# Substitutions in a minibinder against a Prevotella DUF7448 protein

The target, a DUF7448 domain-containing protein from Prevotella: MRYENLKITEIGDEYIILENDDKEKLMVSSYHSTDCCEYHYLDFSAVKDMIEDDMLFCIDTEDPMSFFCKVEDFGIRLLPTNNHPISVPGYGSNNGYYNSHIDLIVEDMRFHKEILKIDASECQNIKWR

The starting 93-residue minibinder: MIIREWKNGNLILEIEQEGKNVLAYVNYKSPDGKIYRLPVLEIYYDKKTGKLKVYKLELKAFKDKKELEKIIEEALKFYKENEKEILEIFKKL

In silico complex, binder last:
Amino acid sequence: MRYENLKITEIGDEYIILENDDKEKLMVSSYHSTDCCEYHYLDFSAVKDMIEDDMLFCIDTEDPMSFFCKVEDFGIRLLPTNNHPISVPGYGSNNGYYNSHIDLIVEDMRFHKEILKIDASECQNIKWR
Amino acid sequence: MIIREWKNGNLILEIEQEGKNVLAYVNYKSPDGKIYRLPVLEIYYDKKTGKLKVYKLELKAFKDKKELEKIIEEALKFYKENEKEILEIFKKL
Repeated sequence: MRYENLKITEIGDEYIILENDDKEKLMVSSYHSTDCCEYHYLDFSAVKDMIEDDMLFCIDTEDPMSFFCKVEDFGIRLLPTNNHPISVPGYGSNNGYYNSHIDLIVEDMRFHKEILKIDASECQNIKWR
Repeated sequence: MIIREWKNGNLILEIEQEGKNVLAYVNYKSPDGKIYRLPVLEIYYDKKTGKLKVYKLELKAFKDKKELEKIIEEALKFYKENEKEILEIFKKL
């Protein structure tokens, strides 16, 4: 499944929404199954500082690494097709009792369908307590 | 792949090419080794203007914002010392 010419249209704390002229609408977010007293996430709000109006993205389920790359102990970088990358830092706080797992999730919002789930657990700065 | 690297104490300035994407960035390595590679500046070439764009990365992981500000000031100085060479490399790519 290939989604072309996507623009970021909404930026939340832990998600972004991308849309194109073909009415395709995708949400990119991070997921961590939460236990009490710990958190692990990607901070998509950082996109606001680097985004430019002409940036376009492609999401290809057969080549997901064309959309982003992993940066160990920091986060991910989103890869526009026509512009410089955008950094999305990851953060975690854990006392050693809980897993530190993060999934990067891409959801097709028109059909409420998960189209990608990628392990991004290495893509965070973890504060071990 | 890293195609050029400069070092200055706890700071490492690198130009990296991954497929069609080329970026420069400054990584910080803390003296105690708890932070071994943390990007604090990212530098991109804007082909439309022929100029470099520099982004400071706001890092929520730092407890002491004054320490982060000092690291960023040092990183900016290190970048400025190499700015002409970085621009020349980007223009050839």

The target's site combines aromatic strand residues (Tyr39, Tyr41, Phe74, Tyr91), a patch formed by Met50, His84 and Pro85, and charged residues including Asp43, Glu52 and Arg77.

All structures and binding outcomes here are computed, not measured. Each variant makes one binder substitution in the incumbent, the best design so far.

## 1. Leu59 to isoleucine

Does isoleucine in place of Leu59 damage the interface?

Prediction: Yes, binding likely suffers. This loop leucine only grazes target Tyr91, yet the variant cannot be placed reliably. So light a contact does not explain the loss.

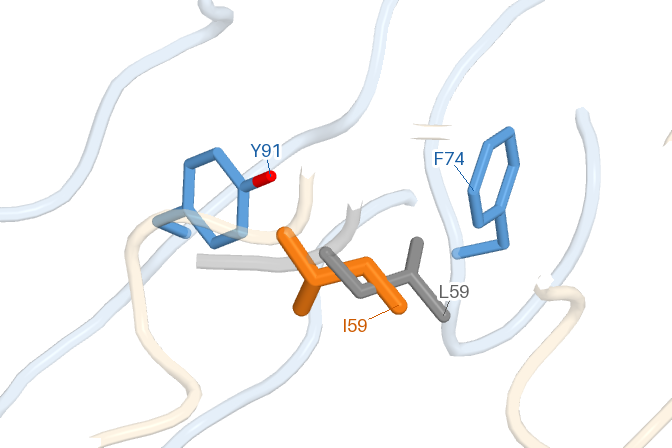
Isoleucine (new, orange) replaces Leu59 (old, gray) near target Phe74 and Tyr91 (blue). These views use one predicted model apiece and draw its polar contacts as dashes; the text goes by what most predictions agree on, which may be fewer bonds.

## 2. Lys48 to isoleucine

How does isoleucine in place of Lys48 rate for binding?

Prediction: Harmful, most likely. The loop lysine forms a salt bridge with target Asp54, which an uncharged side chain cannot keep. The variant's docking is uncertain.

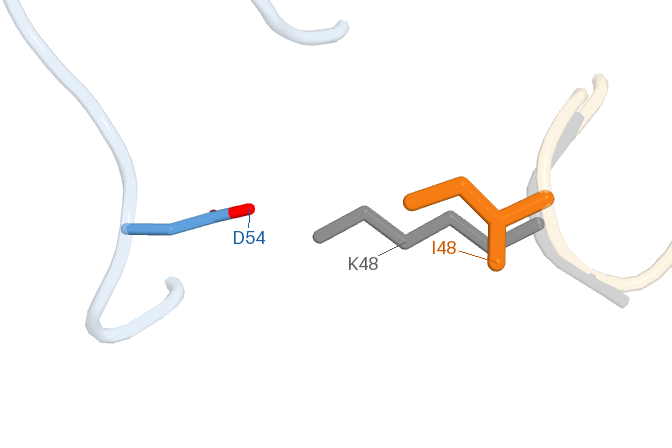
Isoleucine replacing Lys48, overlaid on the earlier pose, with target Asp54.

## 3. Tyr55 to methionine

Is methionine in place of Tyr55 affinity-enhancing, affinity-reducing or affinity-neutral?

Prediction: Affinity-reducing. From strand 5, tyrosine rests against target Asp49, Met50 and His84 and hydrogen-bonds to Glu52 and His84. Methionine lacks both ring and hydroxyl, and no dependable binding arrangement emerges.

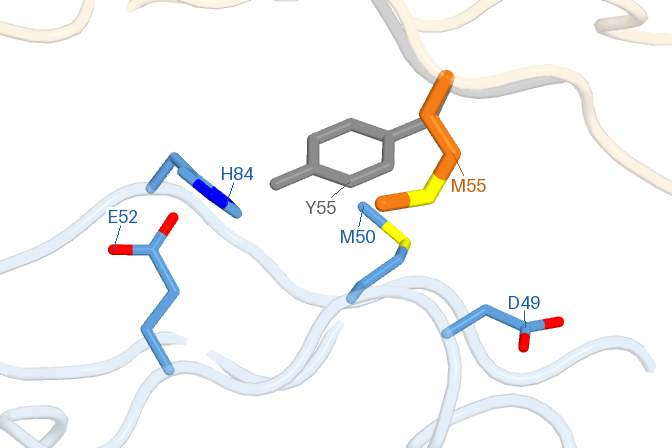
Methionine replacing Tyr55, overlaid on the earlier pose, with target Asp49, Met50, Glu52 and His84.

## 4. Ala61 to glutamate

Should glutamate in place of Ala61 weaken binding relative to the incumbent?

Prediction: No, far better binding is anticipated, and this variant becomes the incumbent. The loop alanine touches only target Tyr91. Glutamate also reaches target Tyr39 and Tyr41, hydrogen-bonding to both. Tyrosine hydroxyls suit a carboxylate, which probably outweighs the lost hydrogen bond from binder Tyr44 to target Pro85's backbone.

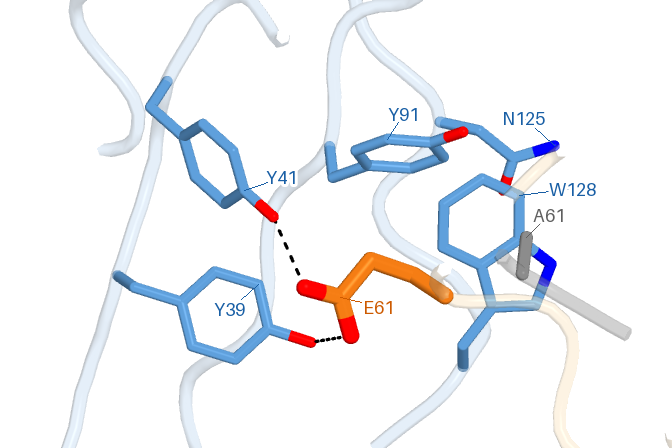
Glutamate replacing Ala61, with target Tyr39, Tyr41 and Tyr91.

## 5. Leu23 to isoleucine

Would isoleucine in place of Leu23 destabilise the complex?

Prediction: No, stability likely stays the same. On strand 3, leucine brushes target Arg77, and its isomer makes fuller contact to no evident benefit. Leucine stays.

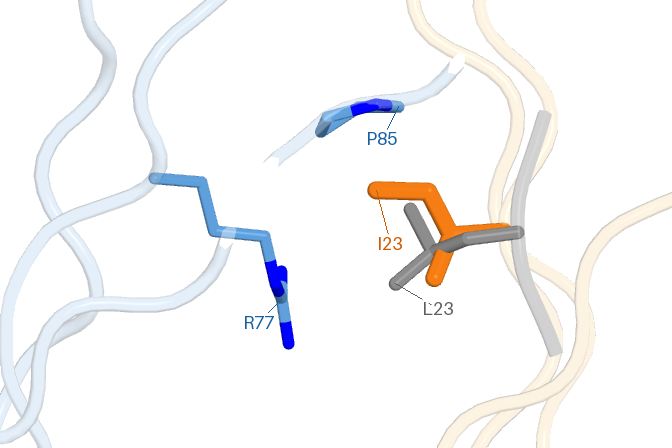
Isoleucine replacing Leu23, with target Arg77 and Pro85.

## 6. Lys60 to leucine

Does leucine in place of Lys60 harm the interface?

Prediction: Yes, binding likely suffers badly. The loop lysine pairs with target Asp43 and lies against target Tyr91, to which its backbone hydrogen-bonds. The variant finds no convincing fit, plausibly because the salt bridge is gone.

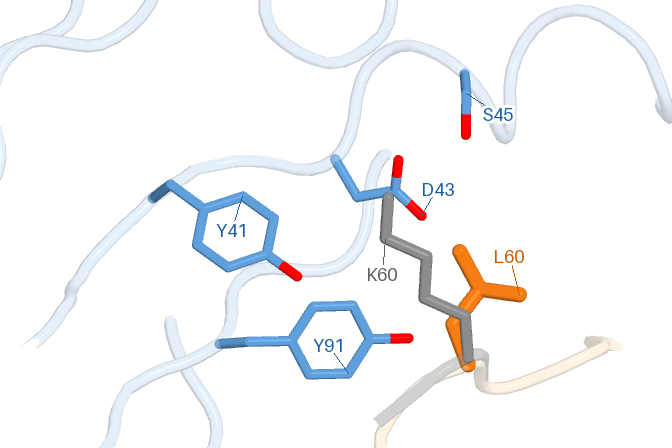
Leucine replacing Lys60, with target Asp43 and Tyr91.

## 7. Tyr55 to leucine

How would you rate leucine in place of Tyr55?

Prediction: Very harmful, most likely. Leucine cannot supply tyrosine's hydrogen bonds to target Glu52 and His84, and the binder's placement becomes doubtful. Hydrophobic bulk alone seems insufficient here.

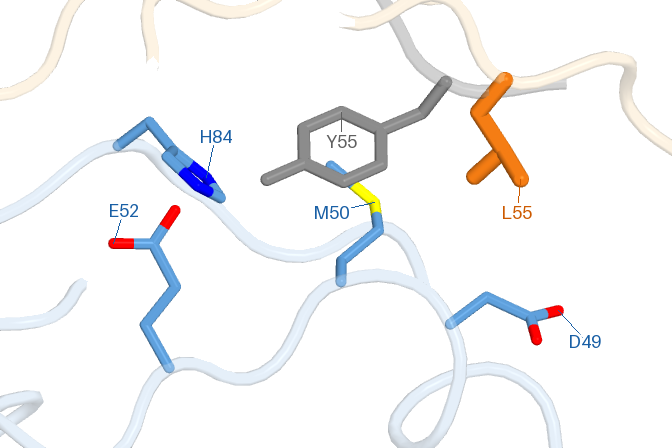
Leucine replacing Tyr55, with target Asp49, Met50, Glu52 and His84.

## 8. Leu59 to isoleucine, alongside Glu61

With Glu61 now in the binder, how does isoleucine in place of Leu59 affect affinity?

Prediction: It is strongly affinity-reducing. Faint contacts with target Phe74, Pro89 and Tyr91 give way to contact with target Trp128. Isoleucine branches closer to the backbone, which may suit this loop poorly.

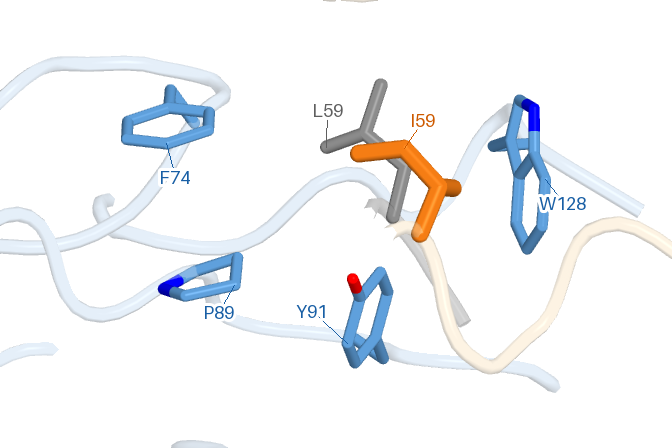
Isoleucine replacing Leu59, with target Phe74, Pro89, Tyr91 and Trp128.

## 9. Tyr55 to serine

Would one anticipate weaker binding with serine in place of Tyr55?

Prediction: Yes, weaker binding is anticipated. Serine, probably too short, only skims target Asp49 and Met50 and loses tyrosine's hydrogen bonds. Binder Tyr44 also leaves target Pro85. New contacts from binder Asn21, Tyr25 and Lys60 apparently fail to compensate.

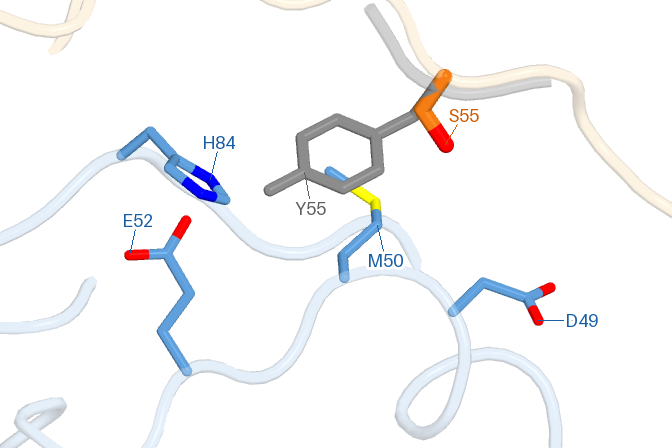
Serine replacing Tyr55, with target Asp49, Met50, Glu52 and His84.

## 10. Tyr36 to glutamine

Would you expect glutamine in place of Tyr36 to loosen the complex?

Prediction: No, stability is likely about the same. Neither the incumbent's tyrosine nor glutamine makes lasting target contact from this loop, which may explain the tolerance. Tyrosine stays.

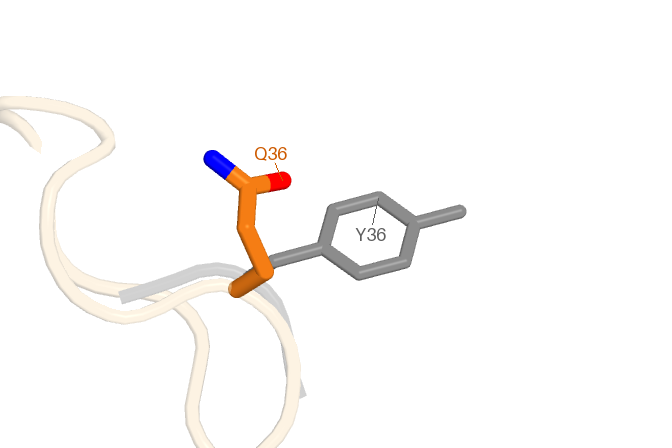
Glutamine replacing Tyr36, with no target residue near enough to draw.

## 11. Glu42 to valine

Is the interface damaged by valine in place of Glu42?

Prediction: Yes, binding likely suffers greatly. On strand 4, glutamate forms a salt bridge with target Arg77 and a hydrogen bond with target Ser87. Valine's side chain can make neither, and the variant has no trustworthy bound position.

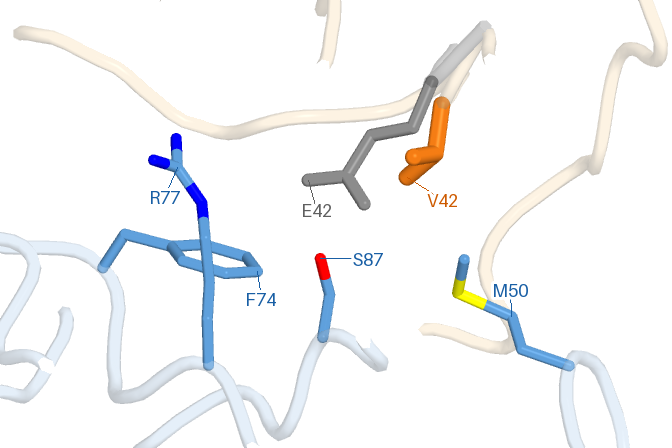
Valine replacing Glu42, with target Arg77 and Ser87.

## 12. Tyr55 to isoleucine

How does isoleucine in place of Tyr55 rate?

Prediction: Very harmful, most likely. Of tyrosine's target partners, only Met50 remains. Binder Tyr25 gains contact with target Arg77, but binder Glu61 loses its packing against target Tyr39. Again, a nonpolar replacement seems not to repay the lost hydrogen bonds.

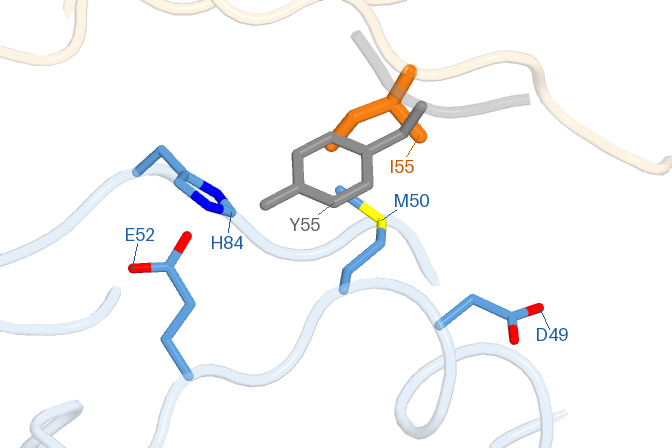
Isoleucine replacing Tyr55, with target Asp49, Met50, Glu52 and His84.

## 13. Tyr55 to asparagine

Does asparagine in place of Tyr55 enhance affinity, reduce it or leave it alone?

Prediction: It is strongly affinity-enhancing, and is carried forward. Asparagine also touches only target Met50, but the binder shifts. Binder Asn21 now meets target Leu79 and hydrogen-bonds to the target backbone at Pro80 and Asn83. Binder Lys48 and Lys53 lose their salt bridges to target Asp54 and Glu52, and binder Tyr44 leaves target Pro85.

The gain probably comes from this repositioning, which a compact polar amide may permit where serine and the nonpolar replacements do not.

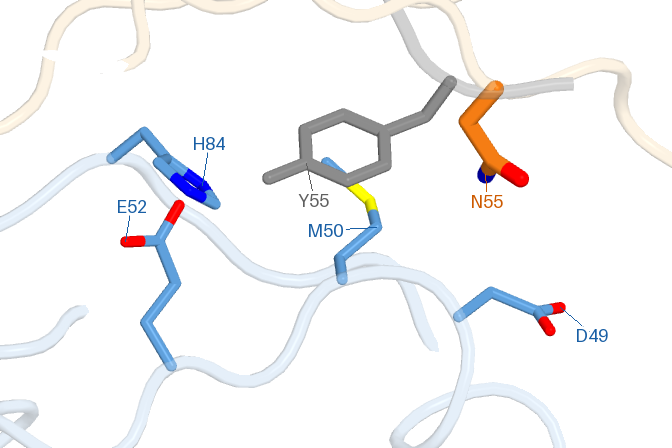
Asparagine replacing Tyr55, with target Asp49, Met50, Glu52 and His84.

## 14. Glu61 to tryptophan

Should the variant with tryptophan in place of Glu61 bind less well than the incumbent?

Prediction: Yes, weaker binding is expected. Tryptophan spreads across target Tyr91, Gly92, Asn125 and Lys127 but gives up the hydrogen bond and packing with target Tyr39. That polar pairing appears worth more than added bulk.

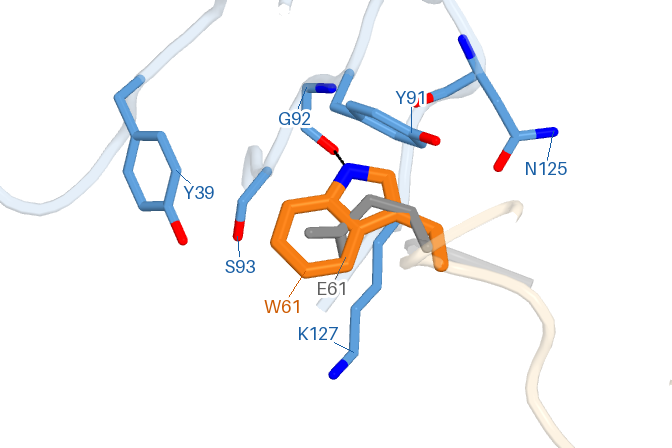
Tryptophan replacing Glu61, with target Tyr39, Tyr91, Asn125 and Lys127.

## 15. Glu42 to glutamine

Would glutamine in place of Glu42 destabilise the complex?

Prediction: Yes, likely severely. Glutamate engages target Met50, Arg77 and Ser87, whereas the variant settles into no clear arrangement. Glutamine has a similar shape and can still hydrogen-bond, pointing to the charge opposite Arg77 as the important feature.

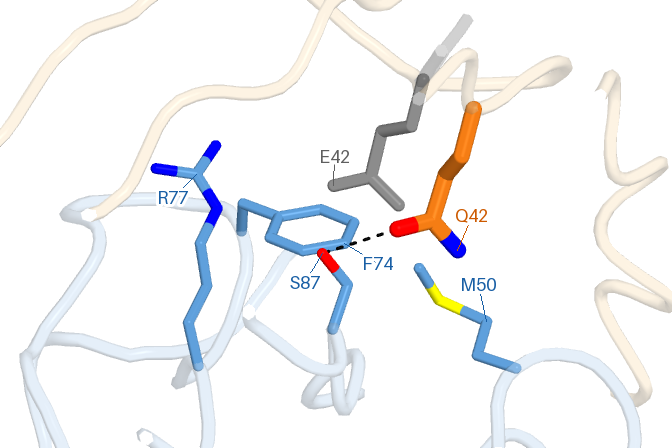
Glutamine replacing Glu42, with target Met50, Arg77 and Ser87.

## 16. Leu59 to phenylalanine

Does phenylalanine in place of Leu59 hurt the interface?

Prediction: Yes, binding likely suffers greatly. The ring keeps leucine's contact with target Phe74 and adds target Tyr91, so the contacts do not explain the loss. A rigid ring may be awkward for this loop.

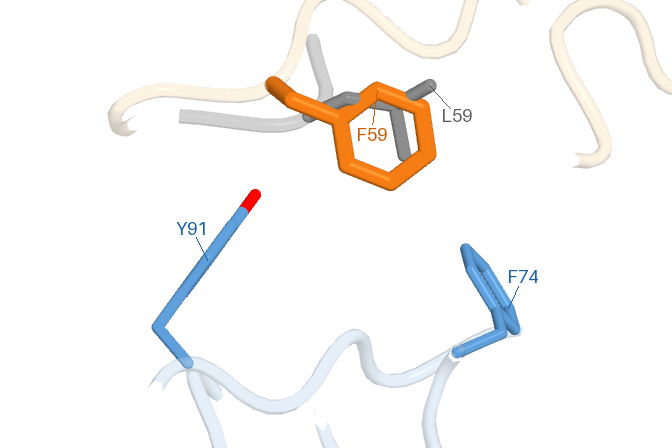
Phenylalanine replacing Leu59, with target Phe74 and Tyr91.

## 17. Leu23 to methionine

How would you rate methionine in place of Leu23?

Prediction: Beneficial, most likely, and this variant becomes the incumbent. Leucine touches target Arg77 and Pro85, while methionine lies against target Met50, His84 and Pro85. Its flexible, unbranched chain may reach this patch better than leucine or isoleucine. Meanwhile, target Arg77 switches its salt bridge from binder Glu42 to binder Glu16 and gains a hydrogen bond with binder Tyr25.

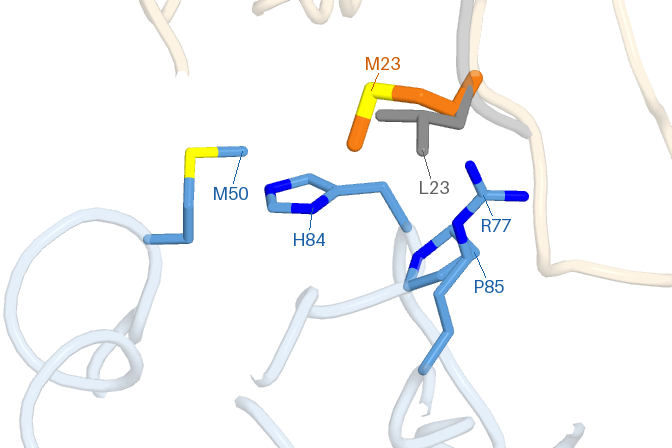
Methionine replacing Leu23, with target Met50, Arg77, His84 and Pro85.

## 18. Leu59 to methionine

How would you categorise the effect on affinity of methionine in place of Leu59?

Prediction: Affinity-neutral, so leucine stays. Methionine keeps target Phe74 and adds target Tyr91 and Asn125, while binder Lys60 loses a hydrogen bond to target Ser45. Flexibility may let it fit where isoleucine and phenylalanine struggle.

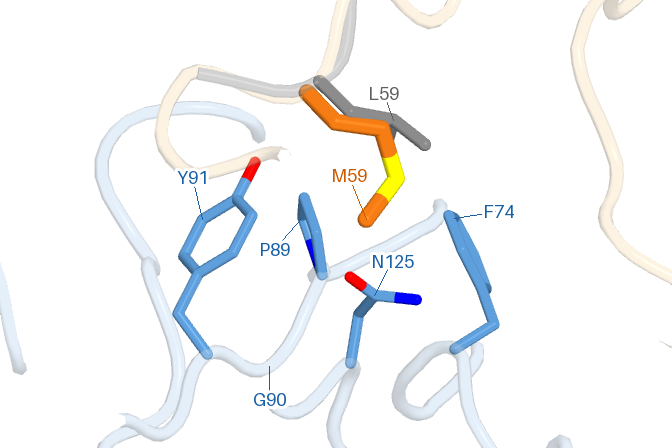
Methionine replacing Leu59, with target Phe74, Tyr91 and Asn125.

## 19. Leu38 to isoleucine

Would one anticipate weaker binding with isoleucine in place of Leu38?

Prediction: No, comparable binding is anticipated, and the incumbent stands. On strand 4, leucine leans on target Phe74, while isoleucine merely grazes target Asp73. Other binder residues around Phe74 may cushion the change.

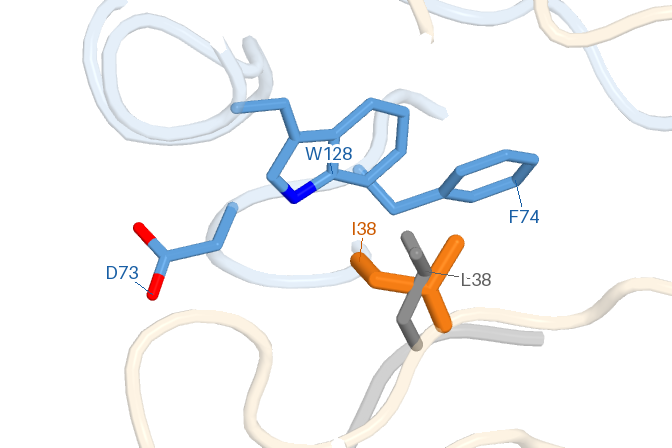
Isoleucine replacing Leu38, with target Asp73, Phe74 and Trp128.

## Which design comes out best?

Variant 17 carries glutamate in place of Ala61, asparagine in place of Tyr55 and methionine in place of Leu23. It is predicted to bind far better than the starting design, with a confidently modelled interface.

Its sequence: MIIREWKNGNLILEIEQEGKNVMAYVNYKSPDGKIYRLPVLEIYYDKKTGKLKVNKLELKEFKDKKELEKIIEEALKFYKENEKEILEIFKKL

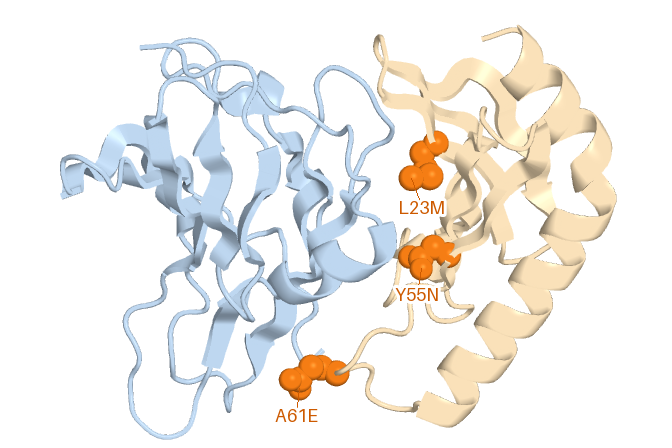
The final complex, with the target pale blue, the binder pale orange and the substituted side chains as orange spheres.

## What does this target want from a binder?

The predictions favour a charged binder loop, with Lys60 pairing with target Asp43 and Glu61 engaging target Tyr39, Tyr41 and Lys127. They also favour a carboxylate opposite target Arg77, supplied first by binder Glu42 and finally by Glu16, while Glu42 keeps its bond to target Ser87.

Beside target Met50, they prefer flexible methionine at binder position 23 and asparagine at 55, in a pose where binder Asn21 bonds to the target backbone. Nonpolar binder residues Leu38, Pro39, Leu57 and Leu59 cover target Phe74.

They argue against removing the charge at binder positions 42, 60 or 61, against serine or aliphatic side chains at 55, and against isoleucine or phenylalanine at 59, where leucine or methionine is expected to serve.